# A minibinder against RecA, substitution by substitution

Our target is the recombinase RecA from Actinomycetes.

Target sequence: MTDNIDDIPNDGTVSGGDQNTDVRELADVPSVEVISRAAVMLMSSAAEKLGLSDADPDSSPHRDLDEARRVITALAGLVTASIEYLGPHAGPIREGLQALQRAFREASSHPDEPGKGPGEKYTGPVY

Starting binder: EDLEEIRRRFREADSALGKIFGKMFESYYELLEETDDPRERELYSELIEFLASAYRRYLRRRQ

Predicted complex (target, then binder):
């Protein structure tokens, strides 16, 4: 066995963080990895803006539907533009997006018409 | 770490957050269990931890 072969480098040395998160070159990060992280970050932000990380979302001090709309719209655009590159991430991410769109409707006093909610110009109507 | 407990709680859908992220969390766990690619394992683990941190935040805010 050559000590320098990479057939299982991260398994033994991974140490995961490939030495440190601070030293990984962006050029070496595959696009699917960058896009998936960005999508999940947008989803988490949207959940916060909907107040879903508080015991009572309707009274959450973090709920801000204007911000939630913006984040969900950006997420929907990202997912729609990149779906063919997402591979196994496509299913989970699309399901999370759809669930957030429904939660936005539930949080709205005057829900948008179908097709008019955040991101629905990209995804189609969400009920 | 308590990821198995969080996984169970997401399955039970005991919160609005669980209803949103529960299926996604389970899907990434299944993907993690099915791959031998170290880079994929690192990514899926990172995403699982990111979602778990959202649930941990919910638990802290309840109390």

Every structure and every effect on binding we discuss comes from computation, not experiment.

## 1. Tyr28→Phe/Leu43→Glu

We begin with two binder residues that touch target His89. Tyr28 hydrogen-bonds to it and rests on target Pro92, while Leu43 also meets target Glu33 and Arg37. Introduced into the starting design, our first parent, Tyr28→Phe/Leu43→Glu produces a large predicted loss in binding. No reliable complex emerges, so we cannot inspect the new contacts or apportion blame.

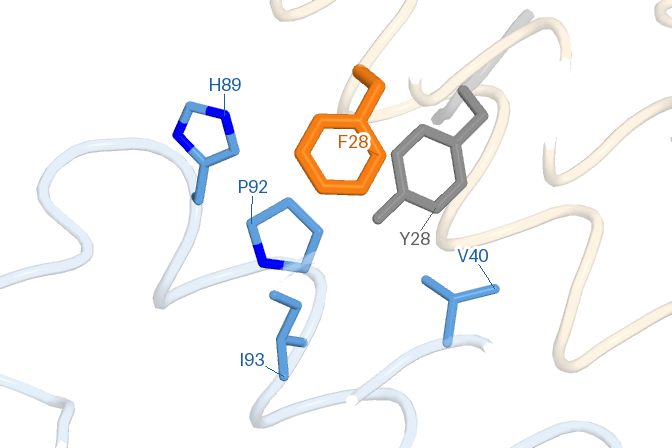
Tyr28→Phe, old side chain gray and new orange, with target His89 and Pro92 in blue. Here and below, any dashes link polar atoms that lie close in one sampled model; a bond that most other predictions lack is treated as absent in the text.

## 2. Tyr28→Phe/Arg62→Asn

Now Tyr28→Phe accompanies a substitution at Arg62, which only grazes target Ala55. Predicted engagement of the target wanes. Asn62 hydrogen-bonds to the target backbone at Ser53 and Ala55, but Phe28, against target Pro92 and Ile93, loses the His89 bond. The missing hydroxyl may be responsible, though contacts also shift elsewhere.

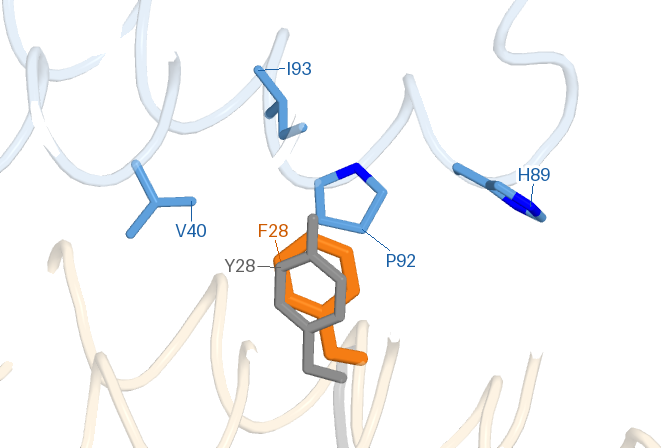
Tyr28→Phe beside target His89, Pro92 and Ile93.

## 3. Phe21→Gln/Leu31→Phe

In the binder's second helix, Phe21 lies against target Met43 and Ala47, and Leu31 against target Pro88. The prediction classes this mutant as strongly affinity-reducing. We get no trustworthy bound structure. A polar glutamine probably suits that nonpolar patch poorly, but the bulkier Phe31 could also contribute.

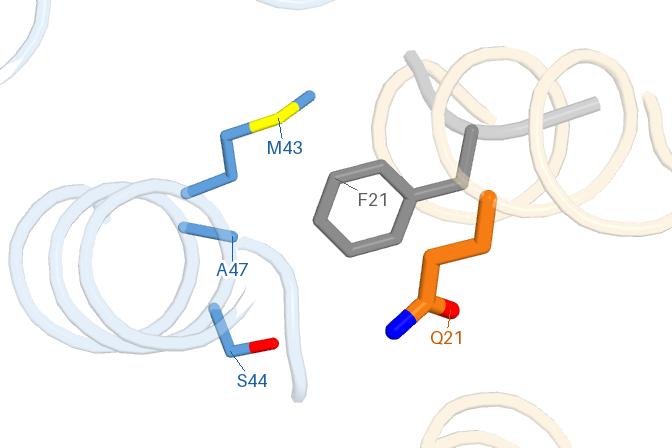
Phe21→Gln near target Met43, Ser44 and Ala47.

## 4. Lys23→Gly/Met24→Val

On the same helix, Lys23 just brushes target Glu95, while Met24 sits against target Met43 and Pro92. With Lys23→Gly/Met24→Val, the binder is expected to bind far more avidly, and this becomes the parent.

Both positions keep their partners. The gains lie elsewhere: Phe21 reaches target Ser44, the Ala54 backbone hydrogen-bonds to target Ser53, and Arg57 settles against target Glu48. Perhaps smaller residues let the helices seat more closely, but we cannot credit either substitution alone.

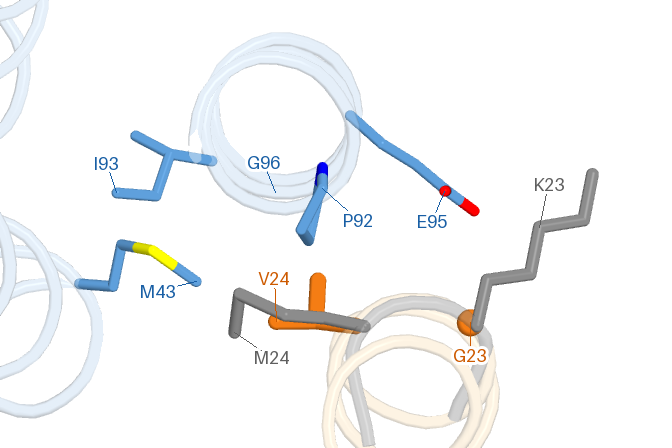
Lys23→Gly/Met24→Val with target Met43, Pro92 and Glu95.

## 5. Leu17→Tyr/Tyr58→Met

These binder residues face a target loop, Leu17 touching its Leu52 and Tyr58 its Ser53 and Asp54. The mutant should, by prediction, bind far less avidly than the parent. Tyr17 adds target Ala47, but Met58 misses Asp54, and binder Ala54, Arg57 and Arg61 all lose contacts. The hold around the loop seems to loosen, through either substitution or both.

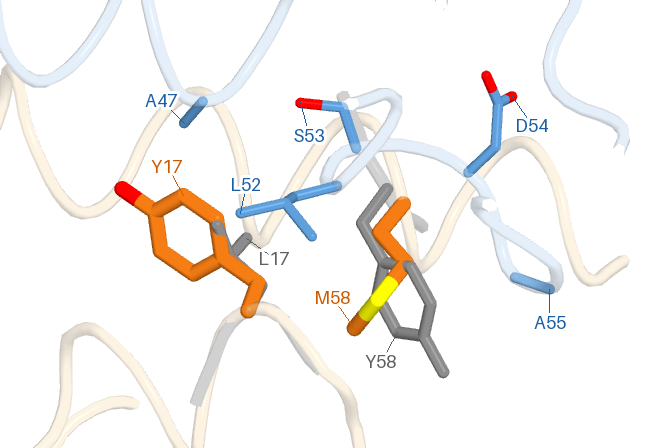
Leu17→Tyr/Tyr58→Met around target Ala47, Leu52, Ser53 and Asp54.

## 6. Tyr28→Phe

What if we remove only the Tyr28 hydroxyl, which bonds to target His89? Introduced into the parent, Tyr28→Phe produces a large loss in computed binding. The ring still touches His89, but the hydrogen bond goes, as does binder Leu43's contact with that histidine. Packing alone appears insufficient here.

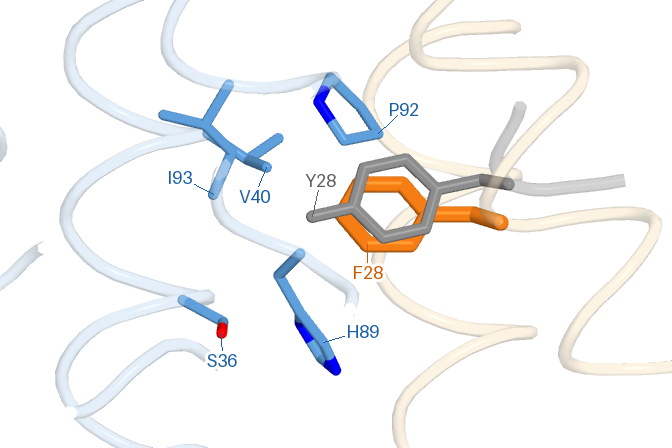
Tyr28→Phe with target Val40, His89 and Pro92.

## 7. Tyr44→Ile

Tyr44 leans on target His89 from the binder's third helix. Modelled engagement by the Tyr44→Ile variant falls sharply. Isoleucine scarcely reaches the histidine, and new contacts, including a hydrogen bond from binder Ser27 to target Glu95, do not compensate. A broad aromatic ring probably covers His89 better than a short, branched chain.

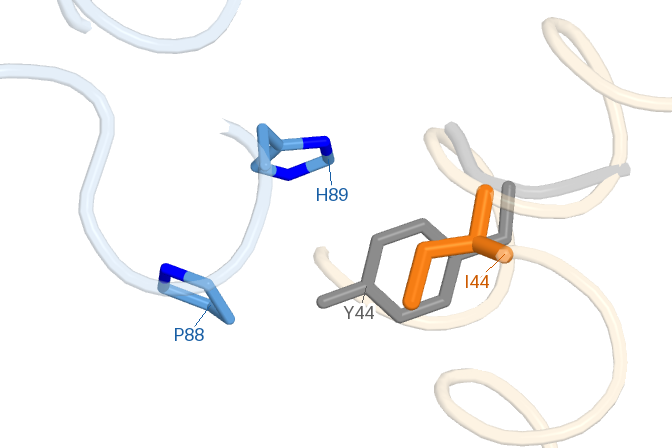
Tyr44→Ile beside target Pro88 and His89.

## 8. Arg57→Glu

Here we reverse the charge of Arg57, which lies against target Glu48 in a salt bridge. This mutant is computed to be strongly affinity-reducing. Glu57 hardly contacts Glu48, and binder Ala54 loses its backbone bond to target Ser53. The likely cause is trading an attractive pair for two negative charges.

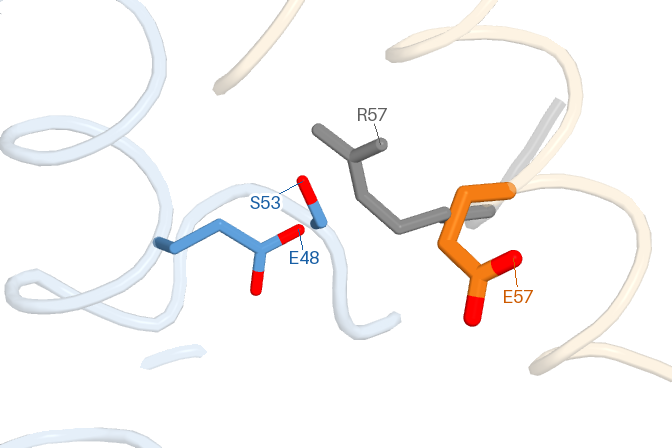
Arg57→Glu near target Glu48 and Ser53.

## 9. Arg61→Lys

One turn along, Arg61 forms salt bridges with target Glu48 and Asp54 and touches target Ser53 and His62. With Arg61→Lys, the binder is predicted to bind much less avidly. Lysine keeps only Asp54, and binder Ala54's backbone bond disappears again. Positive charge seems not to be enough: arginine's broad guanidinium group can span both acids.

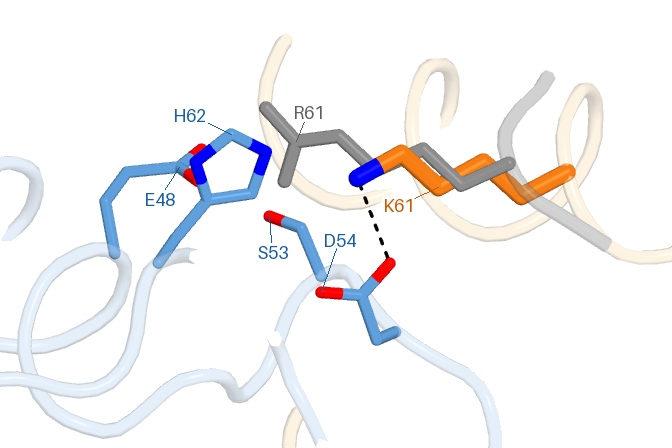
Arg61→Lys among target Glu48, Ser53, Asp54 and His62.

## 10. Phe50→Met

Binder Phe50 covers Val40, Met41 and Ser44 on a target helix. The Phe50→Met mutant should bind more avidly than the parent, according to the model, and we carry it forward. Met50 keeps Val40 and Met41, while both it and binder Phe21 give up Ser44. The contacts do not explain the gain, though a flexible nonpolar chain may fit more comfortably than a rigid ring.

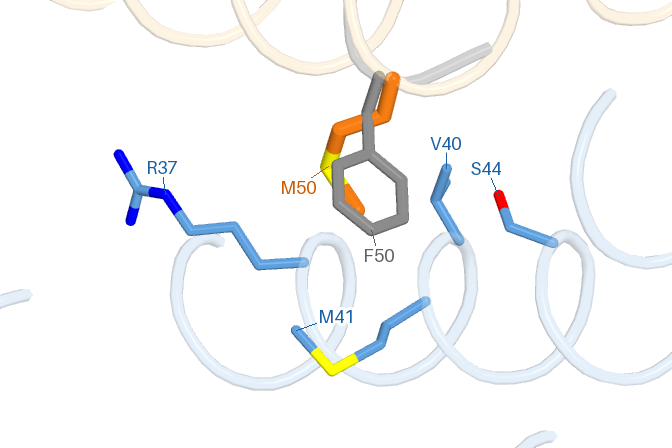
Phe50→Met against target Val40, Met41 and Ser44.

## 11. Tyr28→Phe

In our new parent, Tyr28 still bonds to target His89 and touches target Pro92. Introduced here, Tyr28→Phe produces a large predicted loss in binding. Phe28 meets target Val40, His89 and Ile93 without a hydrogen bond, and binder Leu43 again leaves His89. That strengthens the case for the hydroxyl.

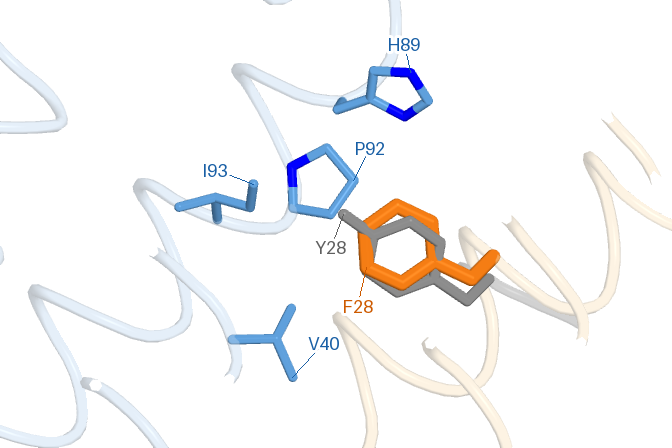
Tyr28→Phe amid target Val40, His89 and Ile93.

## 12. Leu17→Tyr/Ser27→Met

We return to Leu17, on target Leu52, and also change Ser27, on target Pro92. Predicted engagement by this variant weakens. Yet Tyr17 adds target Ala47 and a backbone hydrogen bond to Leu52, and Met27 adds target Gly91 and Glu95. Although binder Ile20 loses target Leu100, the contacts offer no clear explanation.

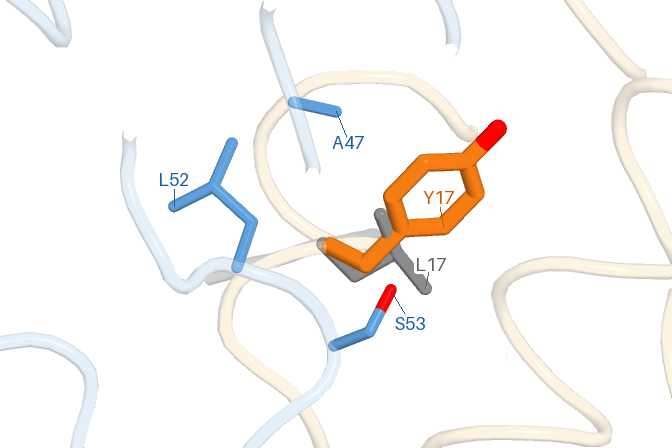
Leu17→Tyr beside target Ala47, Leu52 and Ser53.

## 13. Leu43→Glu

Now Leu43, touching target Glu33, Arg37 and His89, changes alone. The computed classification is affinity-reducing. Glu43 makes a salt bridge with Arg37, but leaves His89 and sits near the negative Glu33. Repulsion and lost packing plausibly outweigh the new bridge.

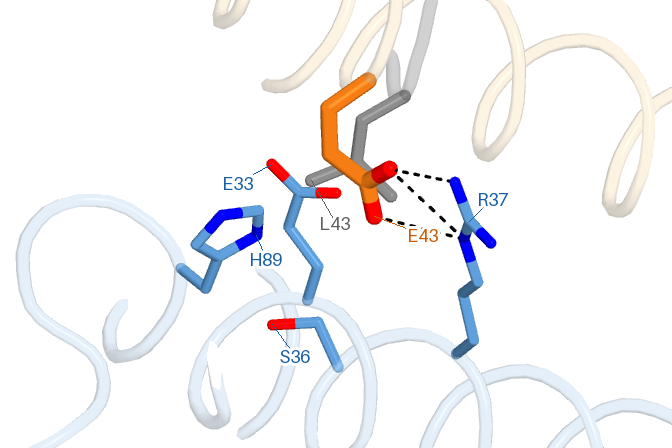
Leu43→Glu with target Glu33, Arg37 and His89.

## 14. Ala54→Leu

Ala54 bonds to target Ser53 through its backbone. With Ala54→Leu, the model suggests, the binder may well bind much as before, so the parent stays. Leucine keeps that bond and adds contacts with target Ser44 and Glu48. There seems to be room for bulk, but little reward.

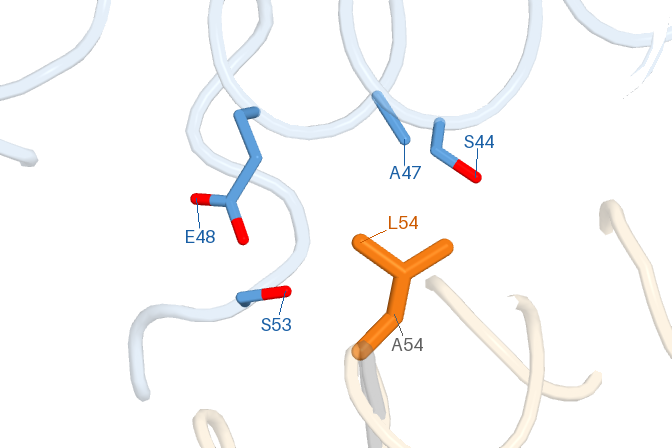
Ala54→Leu near target Ser44, Glu48 and Ser53.

## 15. Leu47→Val

Leu47 nestles against target Ser36, Arg37 and Val40. The Leu47→Val mutant is expected to bind far less avidly than the parent. Valine retains only Val40, which binder Leu51 no longer touches. Both side chains are nonpolar, so the difference is probably reach.

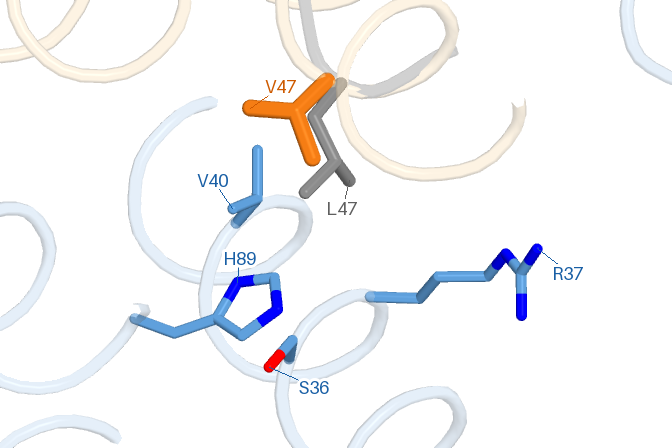
Leu47→Val against target Ser36, Arg37 and Val40.

## 16. Arg61→Asn

We revisit Arg61, the bridge to target Glu48 and Asp54. Introduced into the parent, Arg61→Asn produces a predicted loss in binding. Asn61 hydrogen-bonds to Asp54 and the backbone of target Ser53, but these neutral bonds apparently cannot replace the salt bridges.

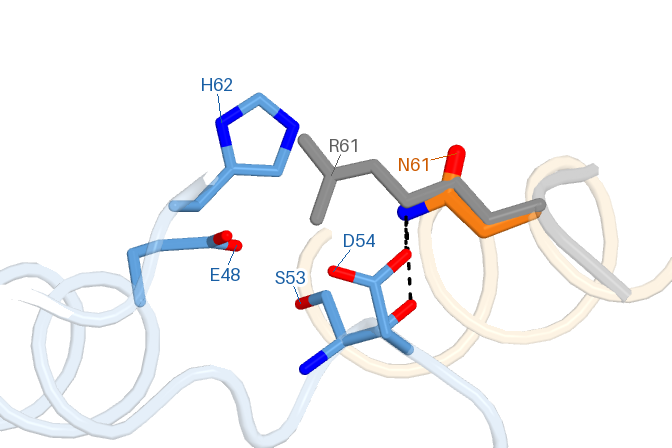
Arg61→Asn among target Glu48, Ser53 and Asp54.

## What this target wants

Our best design is variant 10, Lys23→Gly/Met24→Val/Phe50→Met, predicted to bind far better than the start.

Final binder: EDLEEIRRRFREADSALGKIFGGVFESYYELLEETDDPRERELYSELIEMLASAYRRYLRRRQ

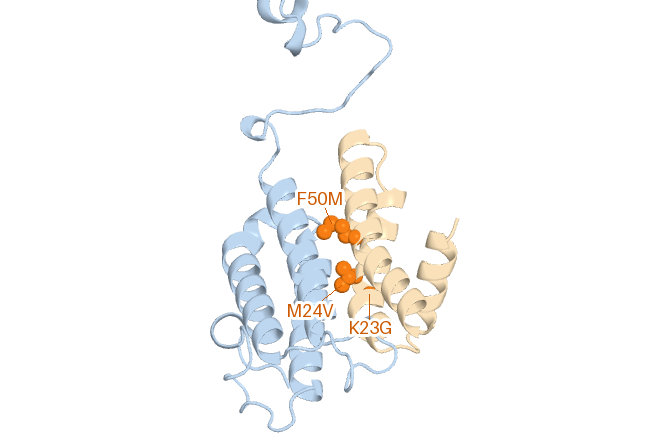
The final complex, target pale blue and binder pale orange, with substituted side chains as orange spheres.

Around target His89, the predictions favor the binder's hydrogen-bonding Tyr28, aromatic Tyr44 and nonpolar Leu43. Along the target helix bearing Val40, they favor the reach of binder Leu47 and the flexibility of Met50. Facing target Glu48 and Asp54, they favor arginines at binder positions 57 and 61. The small Gly23 and Val24 are favored as a pair, while the case for keeping binder Leu17, Phe21 and Tyr58 rests only on double substitutions.

The predictions discourage acids at binder positions 43 and 57, removing the hydroxyl at 28, and shorter side chains at 44, 47 and 61. They favor preserving these particular interactions over simply adding contacts.